Designing a nanobody against Immunity protein 51 from Agromyces

A lone histidine stands on one strand of the target surface followed here, with phenylalanines, small hydrophobic residues and acidic side chains around it. The target is Immunity protein 51 from Agromyces, or possibly one domain of it, and the binder is a nanobody of 125 residues. Every structure and outcome below is a computer's prediction of binding, and none is a measurement.

Target sequence: MAVFDESANDSTSYPPCVLHDARGESGQVFLAFSETAYTTLGALGYPTDGHAMRSFVIAAREHAGLDGEPDNIVYEAEFDQCFLIIDDLAAADTTASVISRAFDDPSTLERIASAATEHSR

Starting nanobody: DVQLVESGGGLVNPGGSLRLSCAASGRISDTDPVGWFRQAPGKEREFVVAIILEYTFHDAVSLEGRFTISRDNAKNTVYLQINSLRPEDTAVYYCASARFKKGSSVRSAGLYDYWGQGTLVTVSS

Predicted structure:
Amino acid sequence: MAVFDESANDSTSYPPCVLHDARGESGQVFLAFSETAYTTLGALGYPTDGHAMRSFVIAAREHAGLDGEPDNIVYEAEFDQCFLIIDDLAAADTTASVISRAFDDPSTLERIASAATEHSR
Amino acid sequence: DVQLVESGGGLVNPGGSLRLSCAASGRISDTDPVGWFRQAPGKEREFVVAIILEYTFHDAVSLEGRFTISRDNAKNTVYLQINSLRPEDTAVYYCASARFKKGSSVRSAGLYDYWGQGTLVTVSS
């Protein structure tokens, strides 16, 4: 057996989000985004780097009436990707649901991306 | 009960490349961070890059593209590929791992419980 065990992921419940449930190991849930998330936003003219995705997620949460940067979520933004490290399943499900619903509705997606652009400024 | 051993350091010319290895013993979950830090003479230890699952975390934008972390589960080894080496990259490079703790940042040295002894990278000036 390799030293590094693999965890299970869920890429189907909240597309384009990918959830990694590590509560049995680290006590946390990791939320990532498929390549489709980045390319869909890019097709709207929104930047496709991880810092821009962080801004998008903050704006999406705020659009839903939530705190964009609550204490139980850590944003890990990189040049080409963004991950969220989330203390509990309820917060992970809520965040993933908000984002997934935004991606299902083009007008909502566009509004959130526009708000995210203003937020980054 | 996790031991980490770095290797692959050495003397290299500016513009060159090195691949550092971090061989692990003991069990590490792919949800546990493995990170690389470095410490230049007279400086504080600084975060370079980390990996959790298949996702990577780099320090500052200036390091993106030159430092690539990867994992080979068959060899129980994490690698740091360093390209386009510069004299300011001269440092002792440390591999570290942890059981990931609630509310901690992968960029913080305080997250990490297990540290290697380091491998020296020297880029001629």

Residues are numbered sequentially along each chain, without an antibody numbering scheme. Each variant is made from, and compared with, the best design so far, called the parent. The starting nanobody cannot be placed on the target with confidence.

(1) S104L, in the nanobody's CDR3, comes out ahead in the prediction. The serine version has no reliable placement, whereas the leucine version settles on the target, with L104 just grazing target E76. Leucine adds nonpolar surface and may change the shapes the loop prefers, but so faint a contact does not explain the gain. S104L is kept, and this variant becomes the parent.

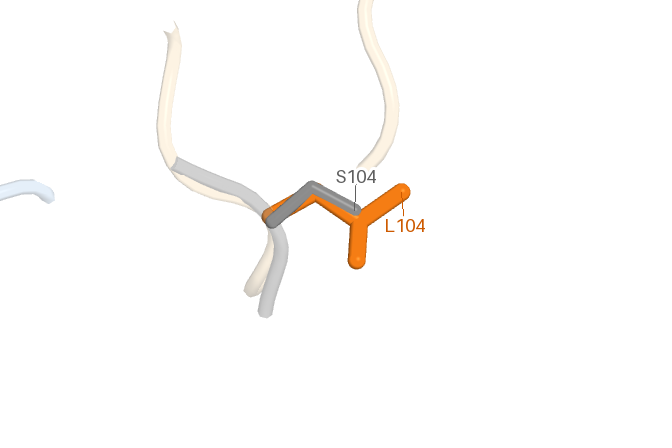
S104L with the old binder laid onto the new pose, in colours that show old side chains gray, new ones orange and target residues blue, though none of the last is near enough to draw here. Only one of the repeated predictions is pictured each time, with dashes for its possible hydrogen bonds; only those that persist from model to model count as bonds in the text.

(2) T56H, in CDR2, falls behind the parent in the prediction. Binder T56 makes a hydrogen bond through its backbone to target Q81, and with histidine the complex no longer has a dependable arrangement. Histidine has the same backbone groups, so the side chain presumably matters indirectly: a compact, branched threonine may hold the loop in a shape that presents that bond.

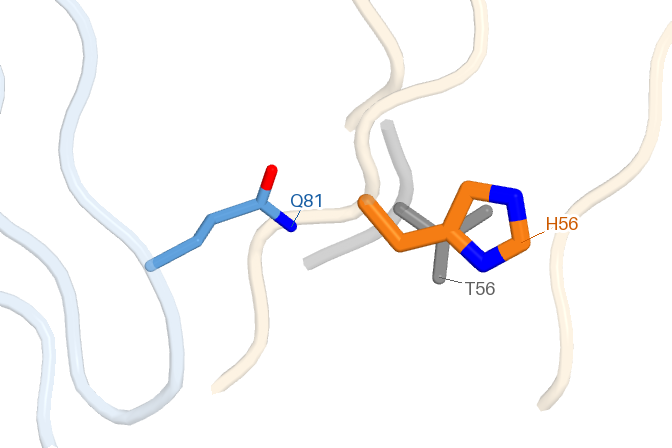
The T56H replacement beside target Q81.

(3) With S105D in CDR3, the variant comes out behind in the prediction. The hydroxyl of binder S105 is well suited to its hydrogen bond with target E78, and the aspartate variant cannot be positioned reliably. Charge is the likely reason. Serine can donate a hydrogen to a carboxylate, whereas aspartate ordinarily cannot and is repelled by it.

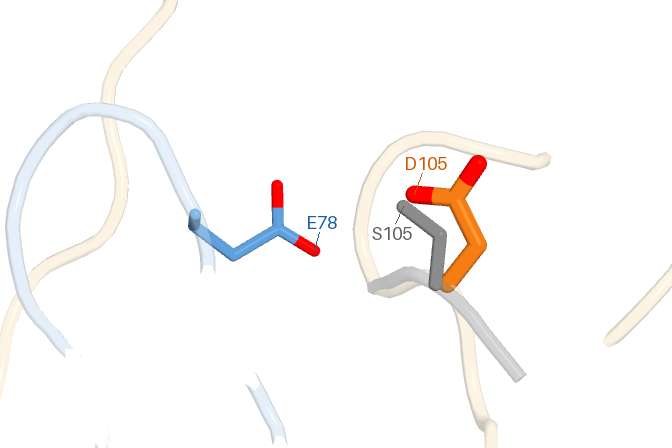
S105D near target E78, with the variant laid onto the earlier design's pose.

(4) S29L in CDR1 and R99Y in CDR3 together trail the parent in the prediction. Binder S29 only brushes target F4 and D5, while L29 rests against D5 and E25, and binder A24 gains contact with target F4. Binder R99 lightly touches target E25, but Y99 finds no lasting partner. Meanwhile binder Y55 loses both its hydrogen bond and its packing with target H20. The new contacts may be poor compensation for that loss, though neither replacement can be blamed separately.

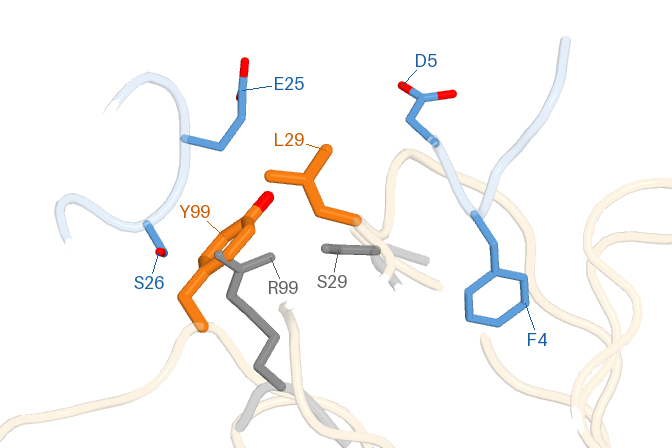
S29L and R99Y with target F4, D5, E25 and S26.

(5) The CDR2 pair Y55N and F57L comes out far behind in the prediction. In the parent, binder Y55 hydrogen-bonds to target H20 and lies against H20, A32 and Q81, while binder F57 leans on target E78 and F83. With both rings gone, the model finds no convincing fit. Asparagine is short and polar, and leucine lacks a flat face, so both plausibly cover this surface less well. Their separate costs are unknown.

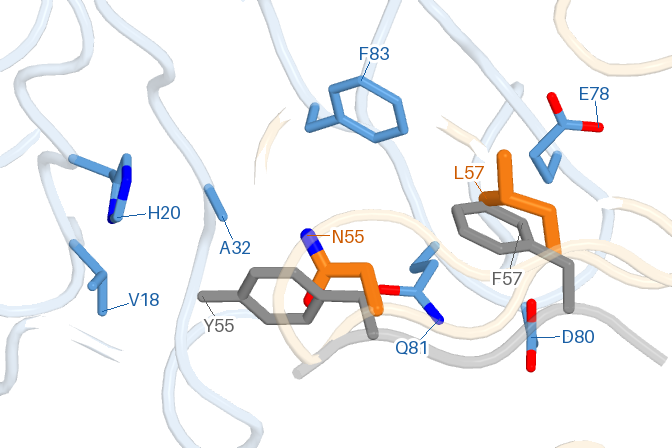
Y55N and F57L among target V18, H20, A32, E78, D80, Q81 and F83.

(6) L53K, also in CDR2, leaves the design behind in the prediction. Binder L53 nestles against target H20 and F30, and the lysine variant has no trustworthy placement. Lysine offers a long carbon chain but ends in a charge that needs water or an acidic partner. A spot beside these rings probably provides neither well enough.

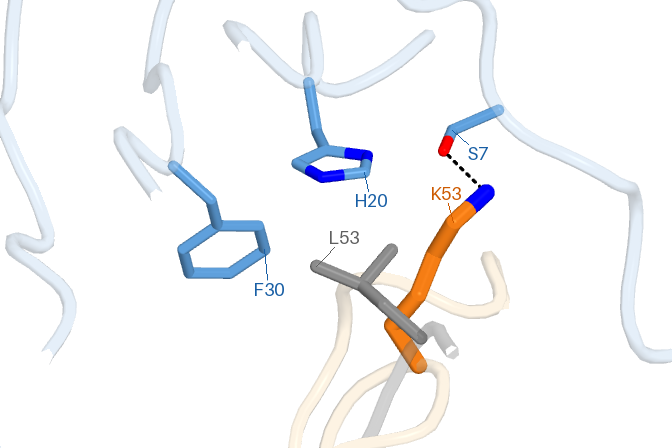
L53K beside target S7, H20 and F30.

(7) Combining I28V in CDR1 with Y55A in CDR2 puts the variant far behind in the prediction. Binder I28 has only a glancing contact with target D5, whereas Y55 engages target H20, A32 and Q81. The variant's position on the target becomes uncertain. Alanine removes the ring and hydroxyl together, which makes it the likelier cause, although I28V is not tested alone.

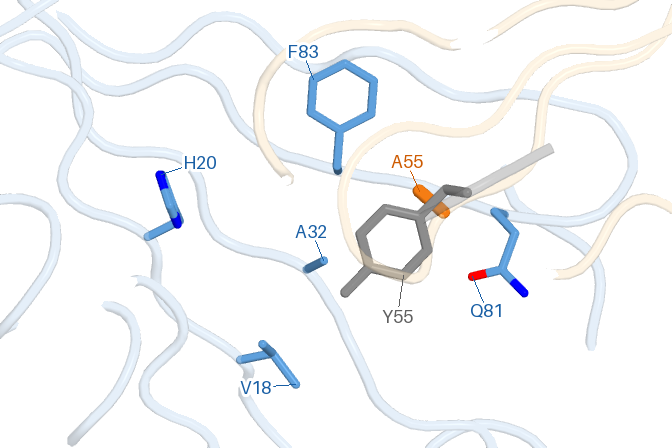
Y55A with target V18, H20, A32, Q81 and F83.

(8) F57R, on its own in CDR2, comes out far behind in the prediction. The phenylalanine sits against target E78 and F83, and with arginine no reliable complex emerges. Arginine might look attractive so close to glutamates, but nearby opposite charge does not guarantee a salt bridge. The result suggests that this position needs a nonpolar ring against target F83 more than it needs a positive charge.

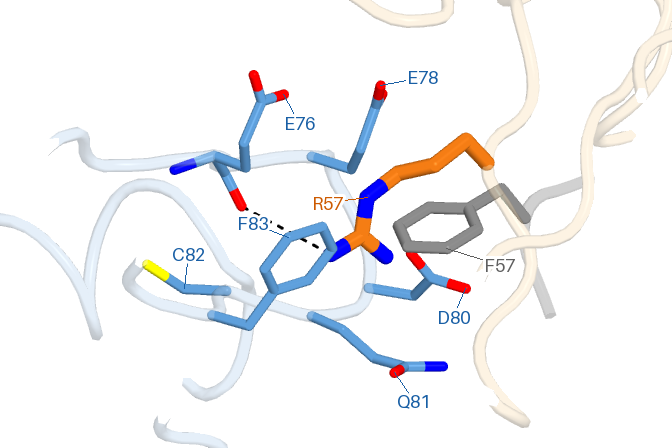
F57R with target E76, E78, D80, Q81, C82 and F83.

(9) Two CDR1 replacements, R27L and T31L, finish behind in the prediction. Binder R27 skims target V3 and E25, and binder T31 rests on target F30. The double leucine variant does not settle convincingly anywhere. Leucine may be too long for the space at position 31, or losing a positive charge near an acidic target may matter, and this pair cannot distinguish the two.

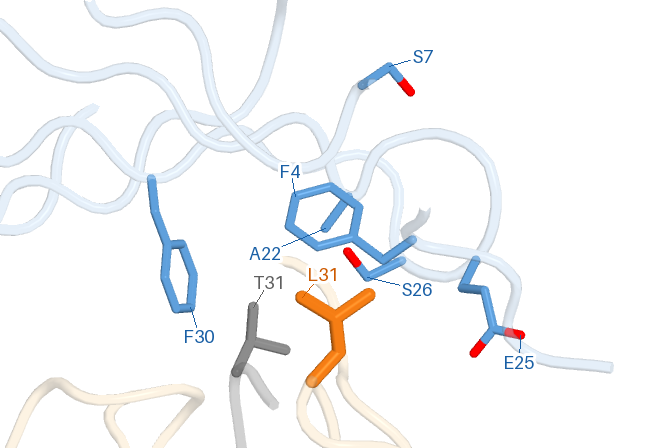
T31L with target F4, S7, A22, E25, S26 and F30.

(10) I52V with T56Y, both in CDR2, lands far behind in the prediction. The parent's I52 touches target F83, and its T56 backbone bonds to target Q81, but the variant has no secure placement. Valine shortens the reach toward F83, while tyrosine puts a ring at position 56, as histidine did. Either could disturb the way this loop lies across the strands.

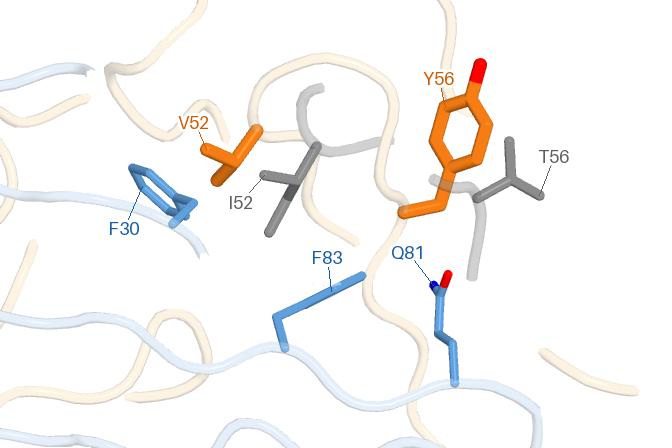
I52V and T56Y near target F30, Q81 and F83.

(11) T31V in CDR1 and Y55L in CDR2 come out about level with the parent in the prediction. Valine, nearly the same shape as threonine, keeps the contact with target F30. Binder L55 gives up the hydrogen bond and packing with target H20 but lies against A32, Q81 and F83. Binder D30 also loses its contacts with target D5, E6 and S7. Set beside the asparagine and alanine variants, this suggests that hydrophobic bulk at position 55 matters more than the hydroxyl, though each came with another replacement. The parent is retained.

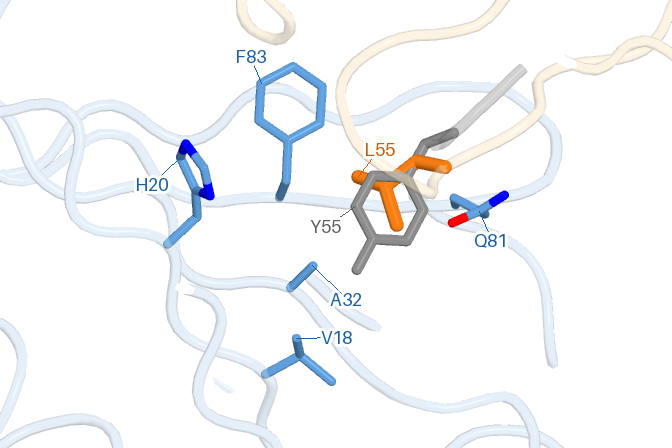
Y55L with target V18, H20, A32, Q81 and F83.

(12) F100P and G103L, both in CDR3, move the design ahead in the prediction. Previously, binder F100 lay against target E76 and I85, and the G103 backbone bonded to target E76. Now P100 touches target S26 and bonds to it through the backbone, while L103 spreads across target N72, I73, V74, I85 and D87. Binder K102 trades its salt bridge with target D87 for a backbone hydrogen bond to Q28.

The loop appears to rearrange, with proline perhaps restraining it while leucine covers the hydrophobic strand residues. The credit belongs to the pair, and both are carried forward into the new parent.

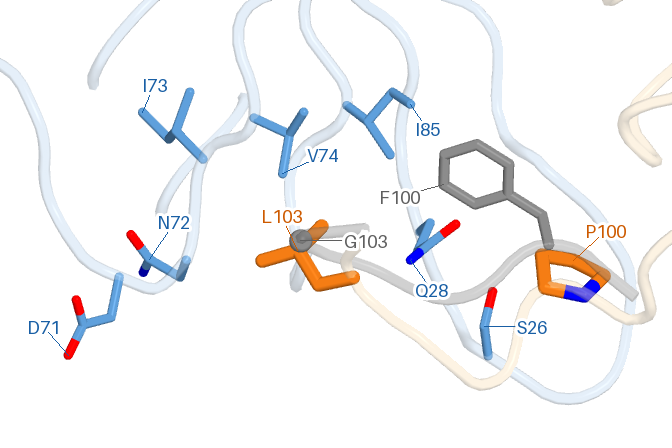
G103L and F100P with target S26, Q28, D71, N72, I73, V74 and I85, the old binder laid onto the new pose.

(13) T56E in CDR2 and V106I in CDR3 drop far behind in the prediction. Binder E56 lacks threonine's backbone bond to target Q81 and merely grazes E78 and Q81. Binder I106 keeps valine's backbone bond and packing with target E76 and also reaches F83 and I85, while binder L53 gains contact with F83. More contact evidently need not mean better predicted binding. The lost bond and an added negative charge near E78 are plausible causes, but crowding by isoleucine is not excluded.

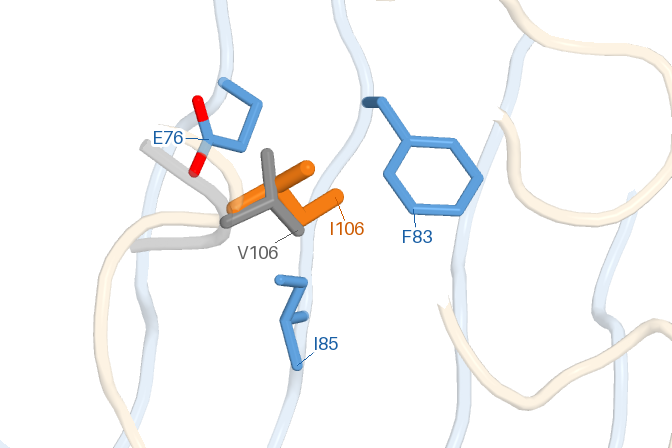
V106I beside target E76, F83 and I85.

(14) L53V in CDR2 comes out behind in the prediction. Both leucine and valine touch target H20, and binder D30 even gains a contact with target S7, so the contacts offer no clear explanation. Valine is shorter and branches nearer the backbone, and may fill the space less snugly. Together with L53K, this points to a preference for leucine's shape as well as its nonpolar character.

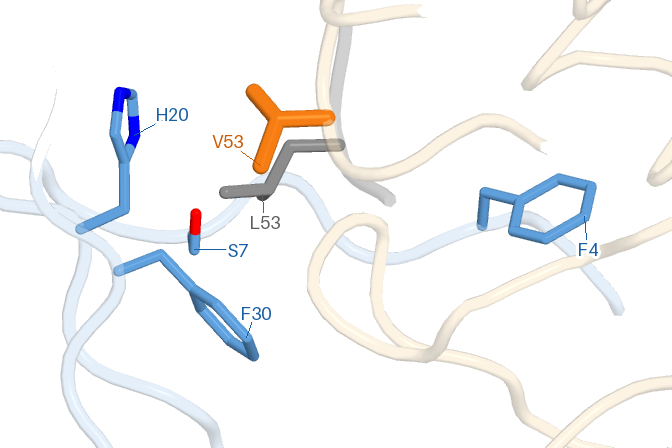
L53V with target F4, S7, H20 and F30.

(15) For R107K with A109R, both in CDR3, the prediction puts the variant ahead. Binder R107 forms salt bridges with target E76 and E78, whereas K107 keeps only the one to E78. Neither residue at position 109 makes a persistent target contact, and binder L103 slips away from target I73. These changes do not account for the gain, though the extra positive charge may suit the acidic surface from a distance. Both replacements join the parent.

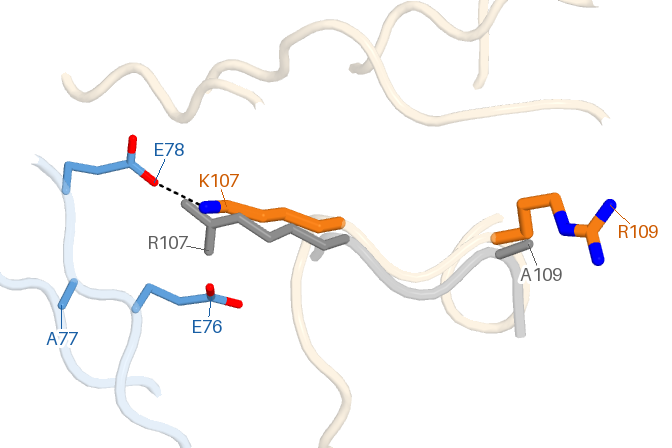
R107K and A109R with target E76, A77 and E78.

(16) L103F and S105L in CDR3 come out far behind in the prediction. In this parent, binder L103 covers target N72, V74, I85 and D87, and binder S105 now hydrogen-bonds to target E76. The variant cannot be placed with confidence. Phenylalanine may be too bulky at 103, and leucine at 105, like aspartate earlier, lacks a hydroxyl to offer a glutamate. Either loss of fit could contribute.

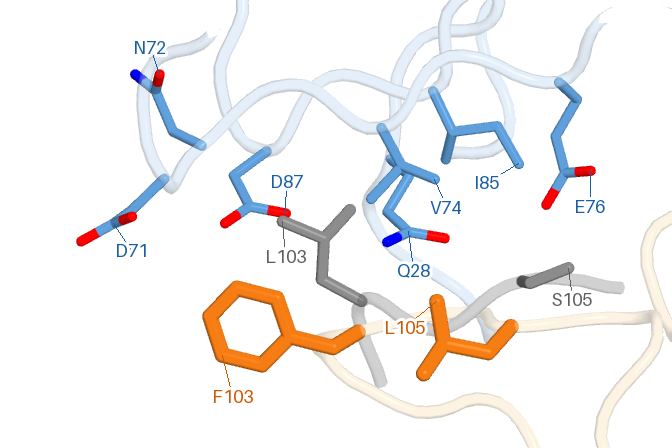
L103F and S105L with target Q28, D71, N72, V74, E76, I85 and D87.

(17) P33A, in CDR1, pulls ahead of the parent in the prediction. Neither proline nor alanine holds a contact with the target, but nearby binder D30 gains a salt bridge with target R23, and binder T31 gains a hydrogen bond to the backbone of target A22. Removing the proline ring probably frees the loop to bring these neighbours into place. P33A is kept.

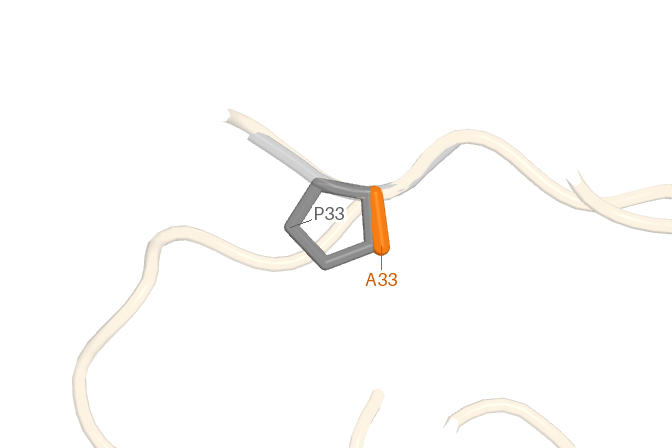
The P33A replacement, with no target residue near enough to be drawn.

This last variant is the best design overall and comes out far ahead of the start in the prediction, with a confidently modelled interface. It carries P33A, F100P, G103L, S104L, R107K and A109R.

Final nanobody: DVQLVESGGGLVNPGGSLRLSCAASGRISDTDAVGWFRQAPGKEREFVVAIILEYTFHDAVSLEGRFTISRDNAKNTVYLQINSLRPEDTAVYYCASARPKKLLSVKSRGLYDYWGQGTLVTVSS

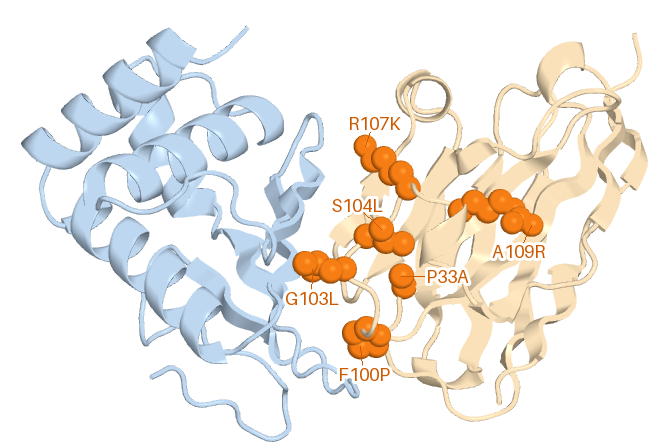
The whole final complex, with the target pale blue, the binder pale orange and the side chains that differ from the start as orange spheres.

For this target, the predictions favor a hydrophobic CDR2 laid over the strands. Binder I52 meets target F30 and F83, L53 meets H20, and F57 meets E76, E78 and F83. Position 55 appears to need a large hydrophobic side chain over target A32, Q81 and F83, with tyrosine also bonding to H20. Threonine is preferred at 56, where the backbone bonds to target Q81. Beside it, the binder's H58 backbone bonds to target E78, and framework L63 rests on F79.

In CDR3, the predictions favor proline at 100 paired with leucine at 103, the latter covering target V74 and I85, along with leucine at 104 for reasons the contacts leave open. The target's E76 and E78 are met by a small hydrogen-bond donor at 105, the backbone of V106 and a positive side chain at 107. In CDR1, a small branched residue at 31 fits against target F30, and alanine at 33 seems to let binder D30 reach target R23.

The predictions argue against positive charge at 53 or 57 and against shortening L53. They also disfavor acidic residues near target E78, rings at 56 and small side chains at 55, although several of those replacements are seen only in pairs.